# Minibinder replacements against a Segatella heavy metal-binding domain-containing protein

The target is a heavy metal-binding domain-containing protein from Segatella.

Target sequence: MTKVLTTASDHIEGYKITALGGVAMATSVSIHYDSSISTAMSALSSLFQGSDEVNGEEIQDTYAHAVNKLINTATKNNCNAIINLKFDSISLPNQQKDGSTYIAVTAYGNICKIKKA

Starting binder: DALERAIRRAVRRVNAQGLTRSQKFAEFADLMLDFIDENANEDEEPPIIHTRDRGDIREIFIYAPGDRRIARIFFDENGRLRFTIRRV

The predicted pose of the binder on its target:
Amino acid sequence: MTKVLTTASDHIEGYKITALGGVAMATSVSIHYDSSISTAMSALSSLFQGSDEVNGEEIQDTYAHAVNKLINTATKNNCNAIINLKFDSISLPNQQKDGSTYIAVTAYGNICKIKKA
Amino acid sequence: DALERAIRRAVRRVNAQGLTRSQKFAEFADLMLDFIDENANEDEEPPIIHTRDRGDIREIFIYAPGDRRIARIFFDENGRLRFTIRRV
Repeated sequence: MTKVLTTASDHIEGYKITALGGVAMATSVSIHYDSSISTAMSALSSLFQGSDEVNGEEIQDTYAHAVNKLINTATKNNCNAIINLKFDSISLPNQQKDGSTYIAVTAYGNICKIKKA
Repeated sequence: DALERAIRRAVRRVNAQGLTRSQKFAEFADLMLDFIDENANEDEEPPIIHTRDRGDIREIFIYAPGDRRIARIFFDENGRLRFTIRRV
């Protein structure tokens, strides 16, 4: 049900790819009222994309929600891995002028089936 | 802390076996996937397991939404698994 591994790489050490399931993507949207939003948006994205100098002290659940939606998509397609995981995000000010920001995060990658090598 | 205890248990179990580095990561990943599946809670999003390969360094990250913790699992210089956990 939730037995899916993710990576930004095109492989997972210790496993071999036995079936390709194609490209999948999932989007999560949230509203934030924090003035430090630009810093927070970069932290988890950098972790999933393999950056070494990630400030991970403020991680946005919006990225995690997008990944979990993508994991659910993989499971529904009888896949147990997501490779080449990437993100695209957009932040927009709320027209209400209340200091809020809309954040939309799309997670995408290749879903596939893996087995221990 | 159930997640930290599960990570510690998995690390100890994997290190006790005569496995190659590649086998250790796969076995650790399997044990943690089993933990996540066994402890699924429809009121909470499950932790995410993410693997990273950078040159000779192999890492596993486990992120637990709702609890806002990142665990980093890595090899020490003796080829044994170690881990750190921090909150965000």

Every structure and outcome here is a computed prediction, with no laboratory measurement behind it.

## The binder's sheet and second helix

Q: Binder Thr51, in strand 1, hydrogen-bonds to target Thr6 and Thr7. Is p.Thr51Leu predicted to undermine what the starting design does well?

A: Yes, it undermines it, and the start remains the working design. Leucine keeps the backbone bonds and rests against target Leu5, but has no hydroxyl to offer Thr7. That polar link is probably worth more than the added packing.

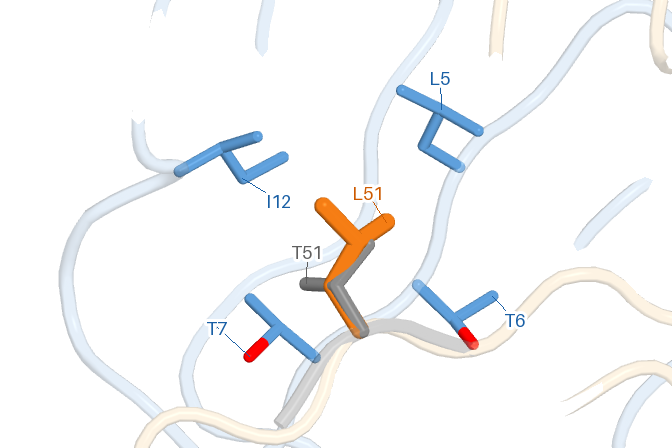
Binder p.Thr51Leu beside target Leu5, Thr6, Thr7 and Ile12, with the old side chain gray, the new one orange and the target's residues blue. Dashes in these pictures mark polar contacts in a single prediction; the text follows the consensus of the predictions, so the two can differ.

Q: Binder Leu33, in helix 2, lies against target Lys3 and Leu5, while Phe61, in strand 2, meets target Leu47. Does p.Leu33Val/p.Phe61Tyr weaken the modelled interaction?

A: Yes, severely, and the pair is dropped. The mutant has no reliable placement on the target. Valine may be too short, or tyrosine's hydroxyl unwelcome beside a leucine; their effects cannot be separated.

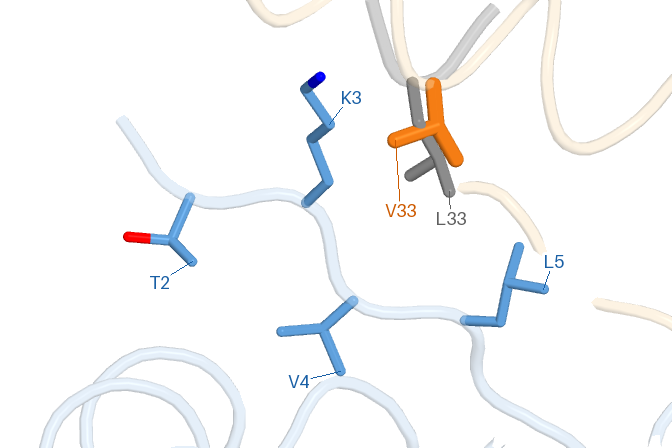
Binder p.Leu33Val near target Thr2, Lys3, Val4 and Leu5.

Q: Binder Asp53, in strand 1, hydrogen-bonds to target His11. Is p.Asp53Gln a gain or a loss for predicted binding?

A: Seemingly a gain, and it enters the working design. Glutamine still bonds to His11, adds bonds to the target backbone at His11 and Glu13, and nestles along residues 11 to 13. Its longer, neutral amide can donate hydrogen bonds, and probably suits the acidic Glu13 better than aspartate does.

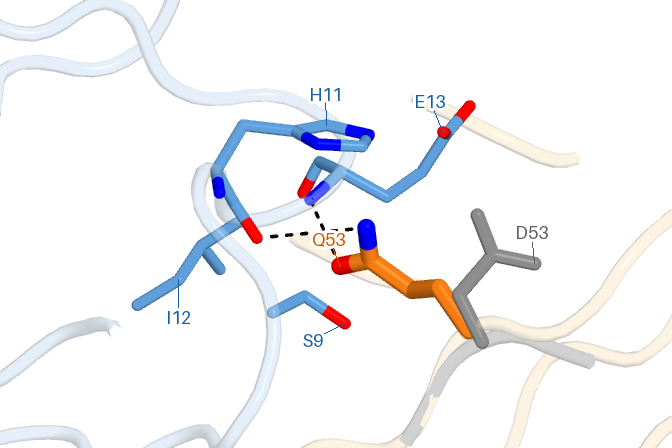
Binder p.Asp53Gln with target Ser9, His11, Ile12 and Glu13.

## The periphery

Q: Binder Ala2, in helix 1, has no lasting contact with the target. Is p.Ala2Glu expected to bind less or more avidly than the working design?

A: About equally avidly, so it is not kept. Glutamate finds no partner either, presumably being too far away to matter.

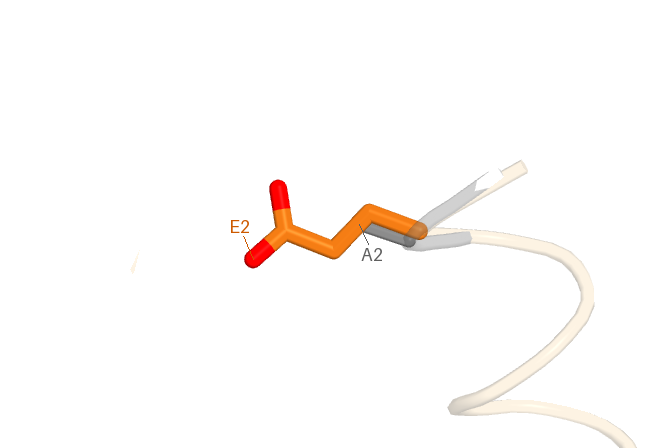
Binder p.Ala2Glu, with no target residue near enough to draw.

Q: Binder Gly18 sits in a loop, with no consistent target contact. Does p.Gly18Arg undermine the working design's predicted binding?

A: No, it keeps pace, but is not adopted. Arginine also stays clear of the target. Binder Ile48 loses its contact with target Phe48, at no apparent cost.

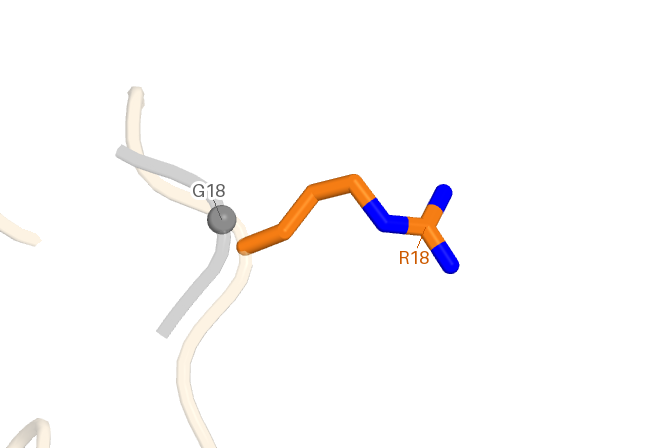
Binder p.Gly18Arg, with no target residue within drawing range.

Q: Binder Ile36, in helix 2, holds no regular target contact, and loop residue Pro65 only grazes target Asp61, Ala64 and Asn68. Does p.Ile36Val/p.Pro65Gly weaken the modelled interaction?

A: No, the interaction tightens, and both replacements are carried forward. Val36 brushes target Thr2, and Gly65 brushes Asp61. Binder Arg68 gains a salt bridge to Asp61, while binder Ser22 loses a bond to target Gly14. A more flexible loop might help Arg68 settle, but neither replacement can be credited alone.

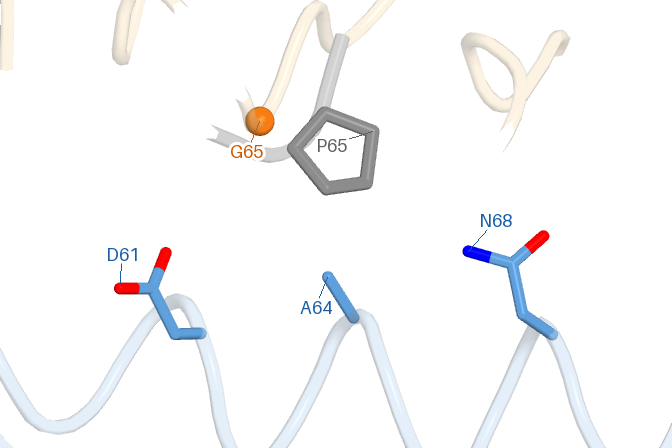
Binder p.Pro65Gly near target Asp61, Ala64 and Asn68.

## Helix 2 and the central strands

Q: Binder Asp34, in helix 2, forms a salt bridge with target Lys3. Is p.Asp34Arg a predicted gain or loss for binding?

A: Seemingly neither, and Asp34 stays. Arginine gives up the bridge and hardly meets Lys3. Since even a reversed charge is tolerated, this pairing probably contributes little.

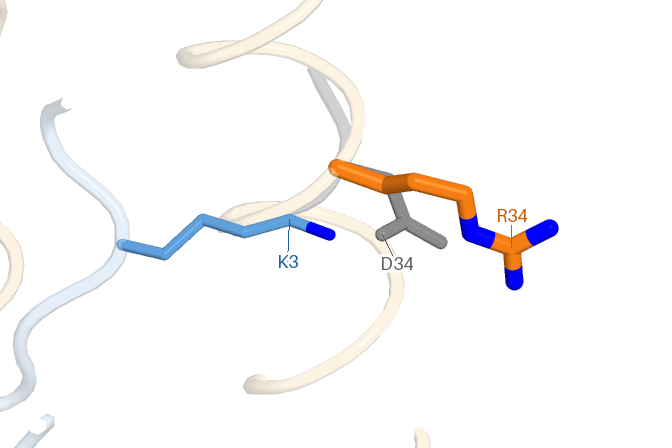
Binder p.Asp34Arg beside target Lys3.

Q: Binder Asp34 pairs with target Lys3, and His50, in strand 1, hydrogen-bonds to target Thr6 and the Phe48 backbone while lying against both residues and Thr7. Should p.Asp34Glu/p.His50Ser bind less or more avidly, by prediction?

A: Far less avidly, and it is discarded. No trustworthy complex emerges. Position 34 tolerates arginine, so suspicion falls on serine being too small to replace the histidine ring, though that replacement is not tested alone.

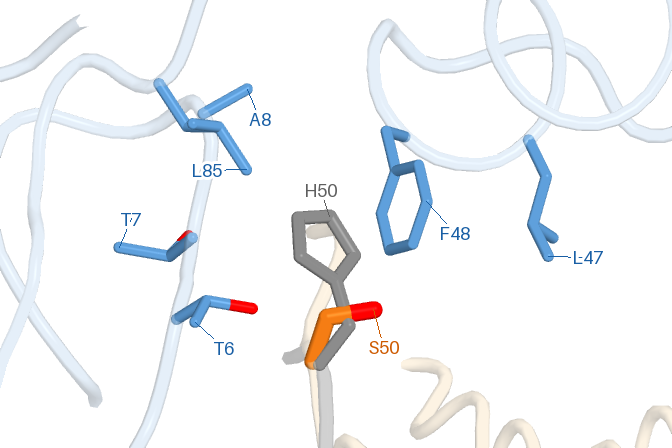
Binder p.His50Ser, overlaid on the working design's pose, with target Thr6, Thr7, Ala8, Leu47, Phe48 and Leu85.

Q: Binder Ser22, in helix 2, hydrogen-bonds to target Glu13, and Ile48, in strand 1, fits against target Phe48, Ala64, Val67 and Asn68. Is p.Ser22Ala/p.Ile48Phe predicted to undermine this fit?

A: Yes, badly, and neither replacement is retained. The binder moves on the target, neither new residue keeps a stable contact, and binder His50 loses its bond to the target's Thr6 backbone. The aromatic ring may be too bulky for isoleucine's place, but the missing serine hydroxyl could also matter.

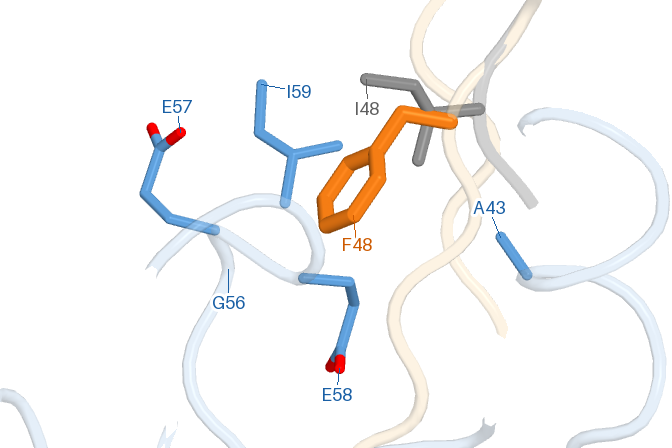
Binder p.Ile48Phe, with the earlier binder overlaid on the mutant's pose, near target Ala43, Gly56, Glu57, Glu58 and Ile59.

Q: Binder Tyr63, in strand 2, touches target Leu44 and Ala64 and hydrogen-bonds to Asp61. Does p.Tyr63Lys weaken the computed interaction?

A: Yes, greatly, so Tyr63 stays. The mutant cannot be placed with any certainty. Lysine could in principle pair with Asp61, but a flexible, charged chain is probably a poor substitute for a rigid ring carrying a hydroxyl.

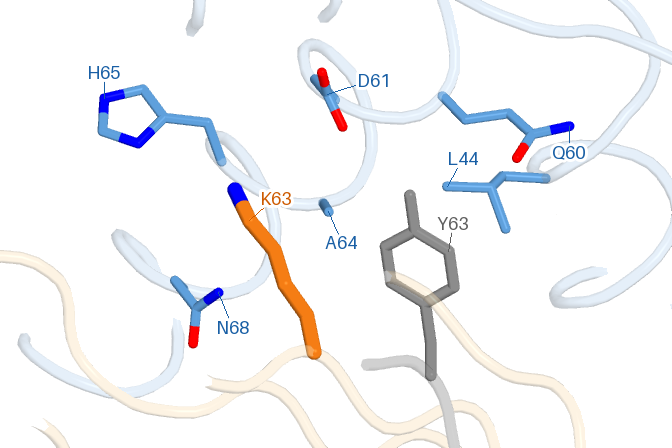
Binder p.Tyr63Lys, overlaid on the working design's pose, with target Leu44, Gln60, Asp61, Ala64, His65 and Asn68.

Q: Binder Ala26, in helix 2, sits against target Gly14, Tyr15 and Lys116, its backbone bonded to Tyr15. Is p.Ala26Ser a gain or a loss for modelled binding?

A: Seemingly a wash, and it is left out. Serine keeps the Gly14 and Tyr15 contacts and loses the one with Lys116. It is probably small enough to fit, while its hydroxyl adds no bond.

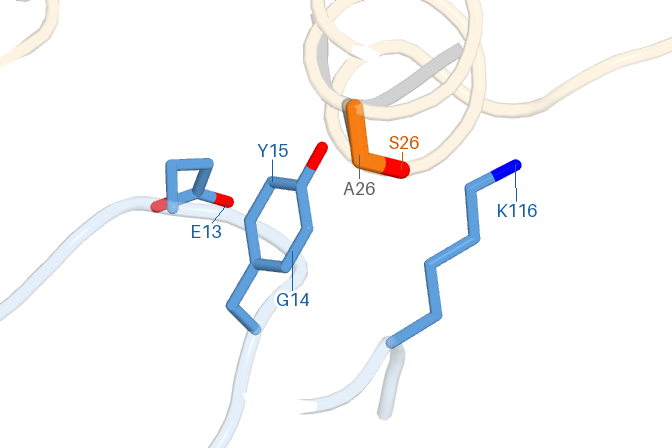
Binder p.Ala26Ser with target Glu13, Gly14, Tyr15 and Lys116.

Q: Binder His50 both packs and hydrogen-bonds among target Thr6, Thr7 and Phe48. Is p.His50Trp expected to bind less or more avidly?

A: Less avidly, so histidine remains. Tryptophan touches target Thr6, Leu44, Leu47 and Phe48 but makes none of histidine's hydrogen bonds. The site seems to reward a well-placed polar ring over extra hydrophobic surface.

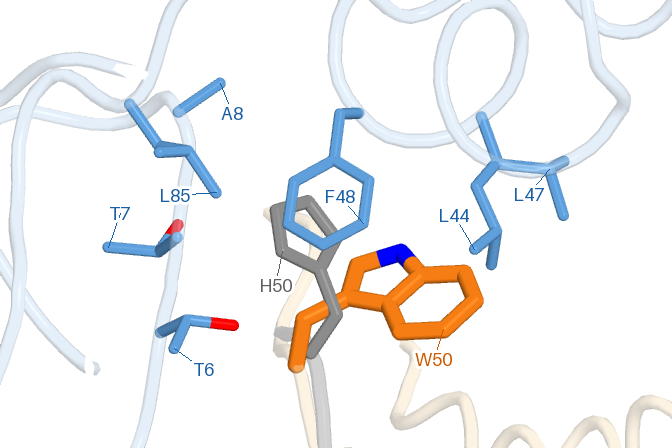
Binder p.His50Trp with target Thr6, Thr7, Ala8, Leu44, Leu47, Phe48 and Leu85.

Q: Binder Asp30, in helix 2, forms a salt bridge with target Lys116, and loop residue Ala40 touches target Met1. Does p.Asp30Glu/p.Ala40Met undermine the predicted binding?

A: Yes, heavily, and the pair is set aside. No dependable binding arrangement is found. Both side chains grow, so either a misplaced charge or crowding near Met1 could be responsible.

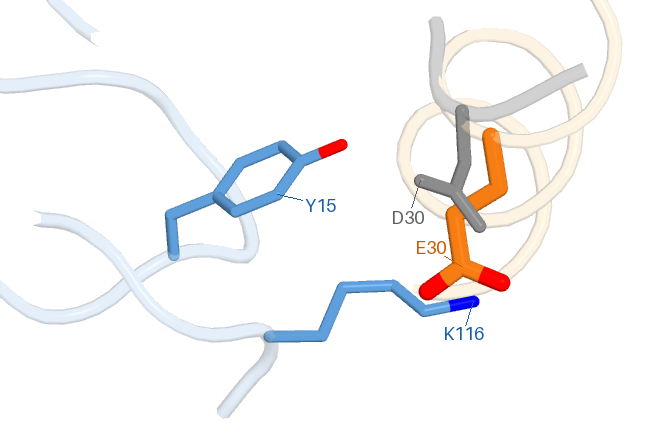
Binder p.Asp30Glu, overlaid on the working design's pose, with target Tyr15 and Lys116.

Q: Binder Leu33 covers target Lys3, Val4 and Leu5. Does p.Leu33Asp weaken the modelled interaction?

A: Yes, drastically, and leucine is kept. The mutant has no convincing position on the target. Despite the nearby lysine, this patch probably needs hydrophobic cover, which a short, charged side chain cannot give. The earlier mutant containing Val33 is consistent with a need for leucine's reach, without proving it.

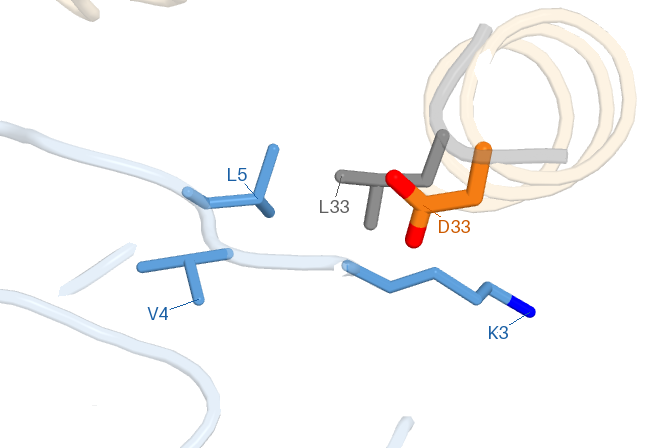
Binder p.Leu33Asp, overlaid on the working design's pose, with target Lys3, Val4 and Leu5.

## The loop before strand 1 and the adjoining sheet

Q: Binder Glu45, in a loop, lies against target His65 and Asn68 and hydrogen-bonds to both. Is p.Glu45Ala a predicted gain or loss for binding?

A: Seemingly neither, and the working design is unchanged. Alanine only skims Asn68. Glutamate's bonds apparently bring little net benefit, perhaps because water serves these polar groups just as well.

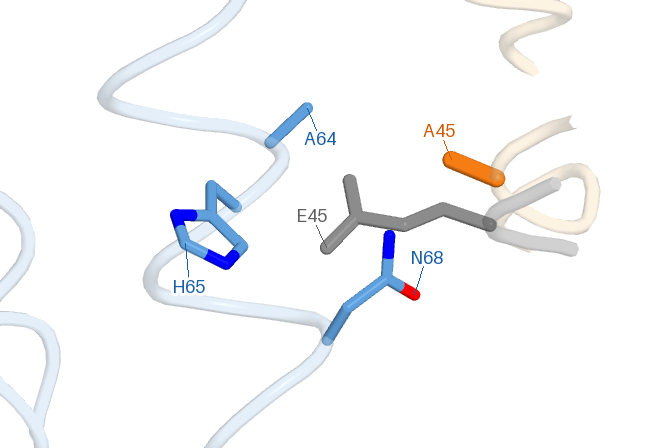
Binder p.Glu45Ala near target Ala64, His65 and Asn68.

Q: Binder Arg58, in strand 2, forms a salt bridge with target Glu13, and Ile70, in strand 3, touches target Leu47. Is p.Arg58Lys/p.Ile70Val expected to bind less or more avidly?

A: About equally avidly, and it is not taken up. Lys58 stays against Glu13 without the bridge, Val70 falls out of contact, and binder Arg68 gains a bond to the target's Glu57 backbone. The lost contacts may be minor, or offset by the new one.

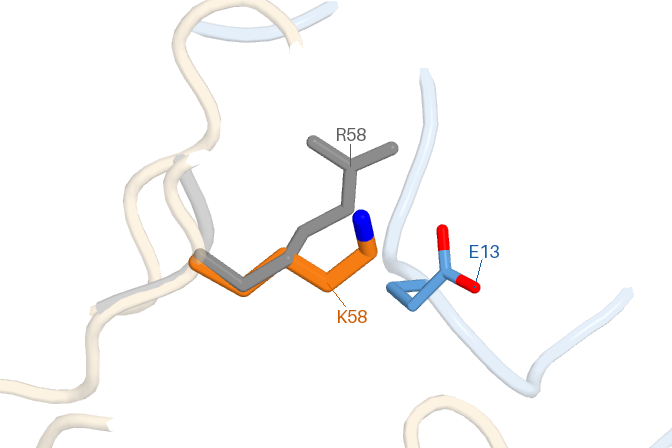
Binder p.Arg58Lys beside target Glu13.

Q: Binder Glu45 makes its loop's polar contacts with target His65 and Asn68. Is p.Glu45Met predicted to undermine what the working design does well?

A: No, it builds on it, and methionine joins the working design. It lies across target Ala64, His65 and Asn68, while binder Ile48 loses touch with Asn68. As alanine brings no gain, removing the charge seems insufficient. The likely benefit is a long, nonpolar side chain covering the target's helix.

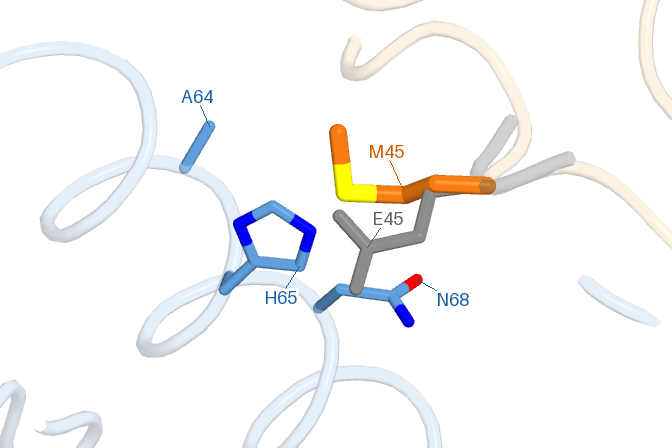
Binder p.Glu45Met with target Ala64, His65 and Asn68.

Q: Binder Tyr63 hydrogen-bonds to target Asp61 and rests on Ala64. Does p.Tyr63Phe weaken the computed interaction?

A: Yes, it weakens it, and tyrosine stays. Phenylalanine loses the Asp61 bond and instead meets target Leu47, Phe48 and Ile59. Some packing appears elsewhere, but binder Thr51 and Gln53 lose bonds to target Thr7 and His11, respectively. The hydroxyl probably helps align the sheet, and the larger loss with lysine suggests the ring matters too.

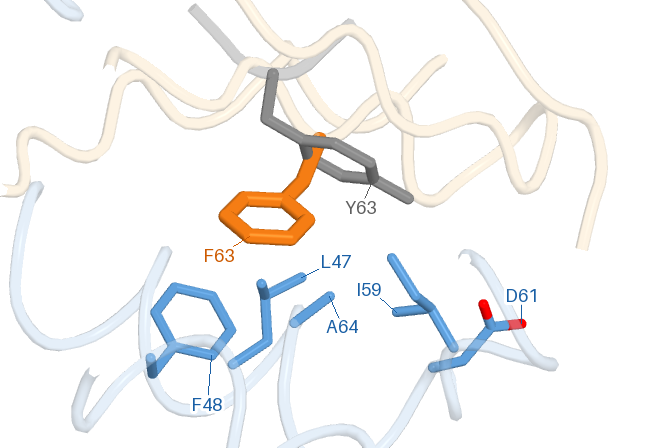
Binder p.Tyr63Phe with target Leu47, Phe48, Ile59, Asp61 and Ala64.

## The whole interface

The best design carries p.Ile36Val/p.Glu45Met/p.Asp53Gln/p.Pro65Gly. It is predicted to bind far better than the start, with a confidently modelled interface.

Final binder: DALERAIRRAVRRVNAQGLTRSQKFAEFADLMLDFVDENANEDEMPPIIHTRQRGDIREIFIYAGGDRRIARIFFDENGRLRFTIRRV

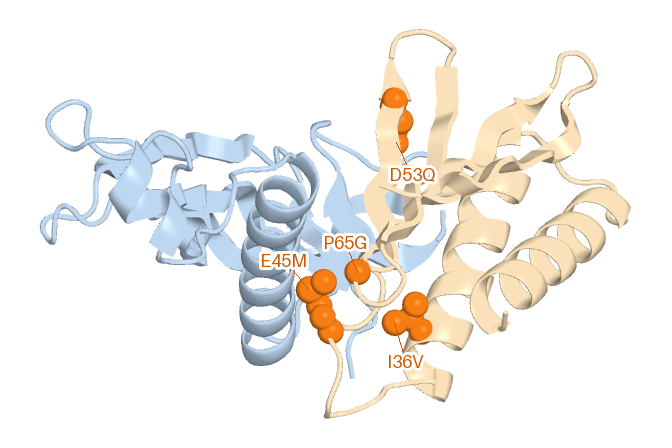
The final complex, with the target pale blue, the binder pale orange and the side chains that differ from the start as orange spheres.

The predictions favor a binder strand paired with the target's backbone around Thr6 and Thr7, its side chains adding hydrogen bonds: a polar ring at binder position 50, a hydroxyl at 51 and a long, neutral amide at 53 for target His11 and Glu13. Against the target's helix, they favor methionine at binder position 45 and tyrosine at 63, which supplies both a ring and a bond to Asp61. Over target Lys3 to Leu5, they favor hydrophobic Leu33.

Binder Ser22, Asp30, Ala40, Ile48 and Phe61 seem safest left alone, although each was changed only as part of a pair. Binder Val36 and Gly65 are supported only together. Positions 2, 18 and 34 tolerate the single replacements tried, and 26 accepts either alanine or serine. The changes to avoid, by prediction, are aspartate at 33, lysine at 63, and trading the hydrogen bonds at 50, 51 or 63 for hydrophobic packing.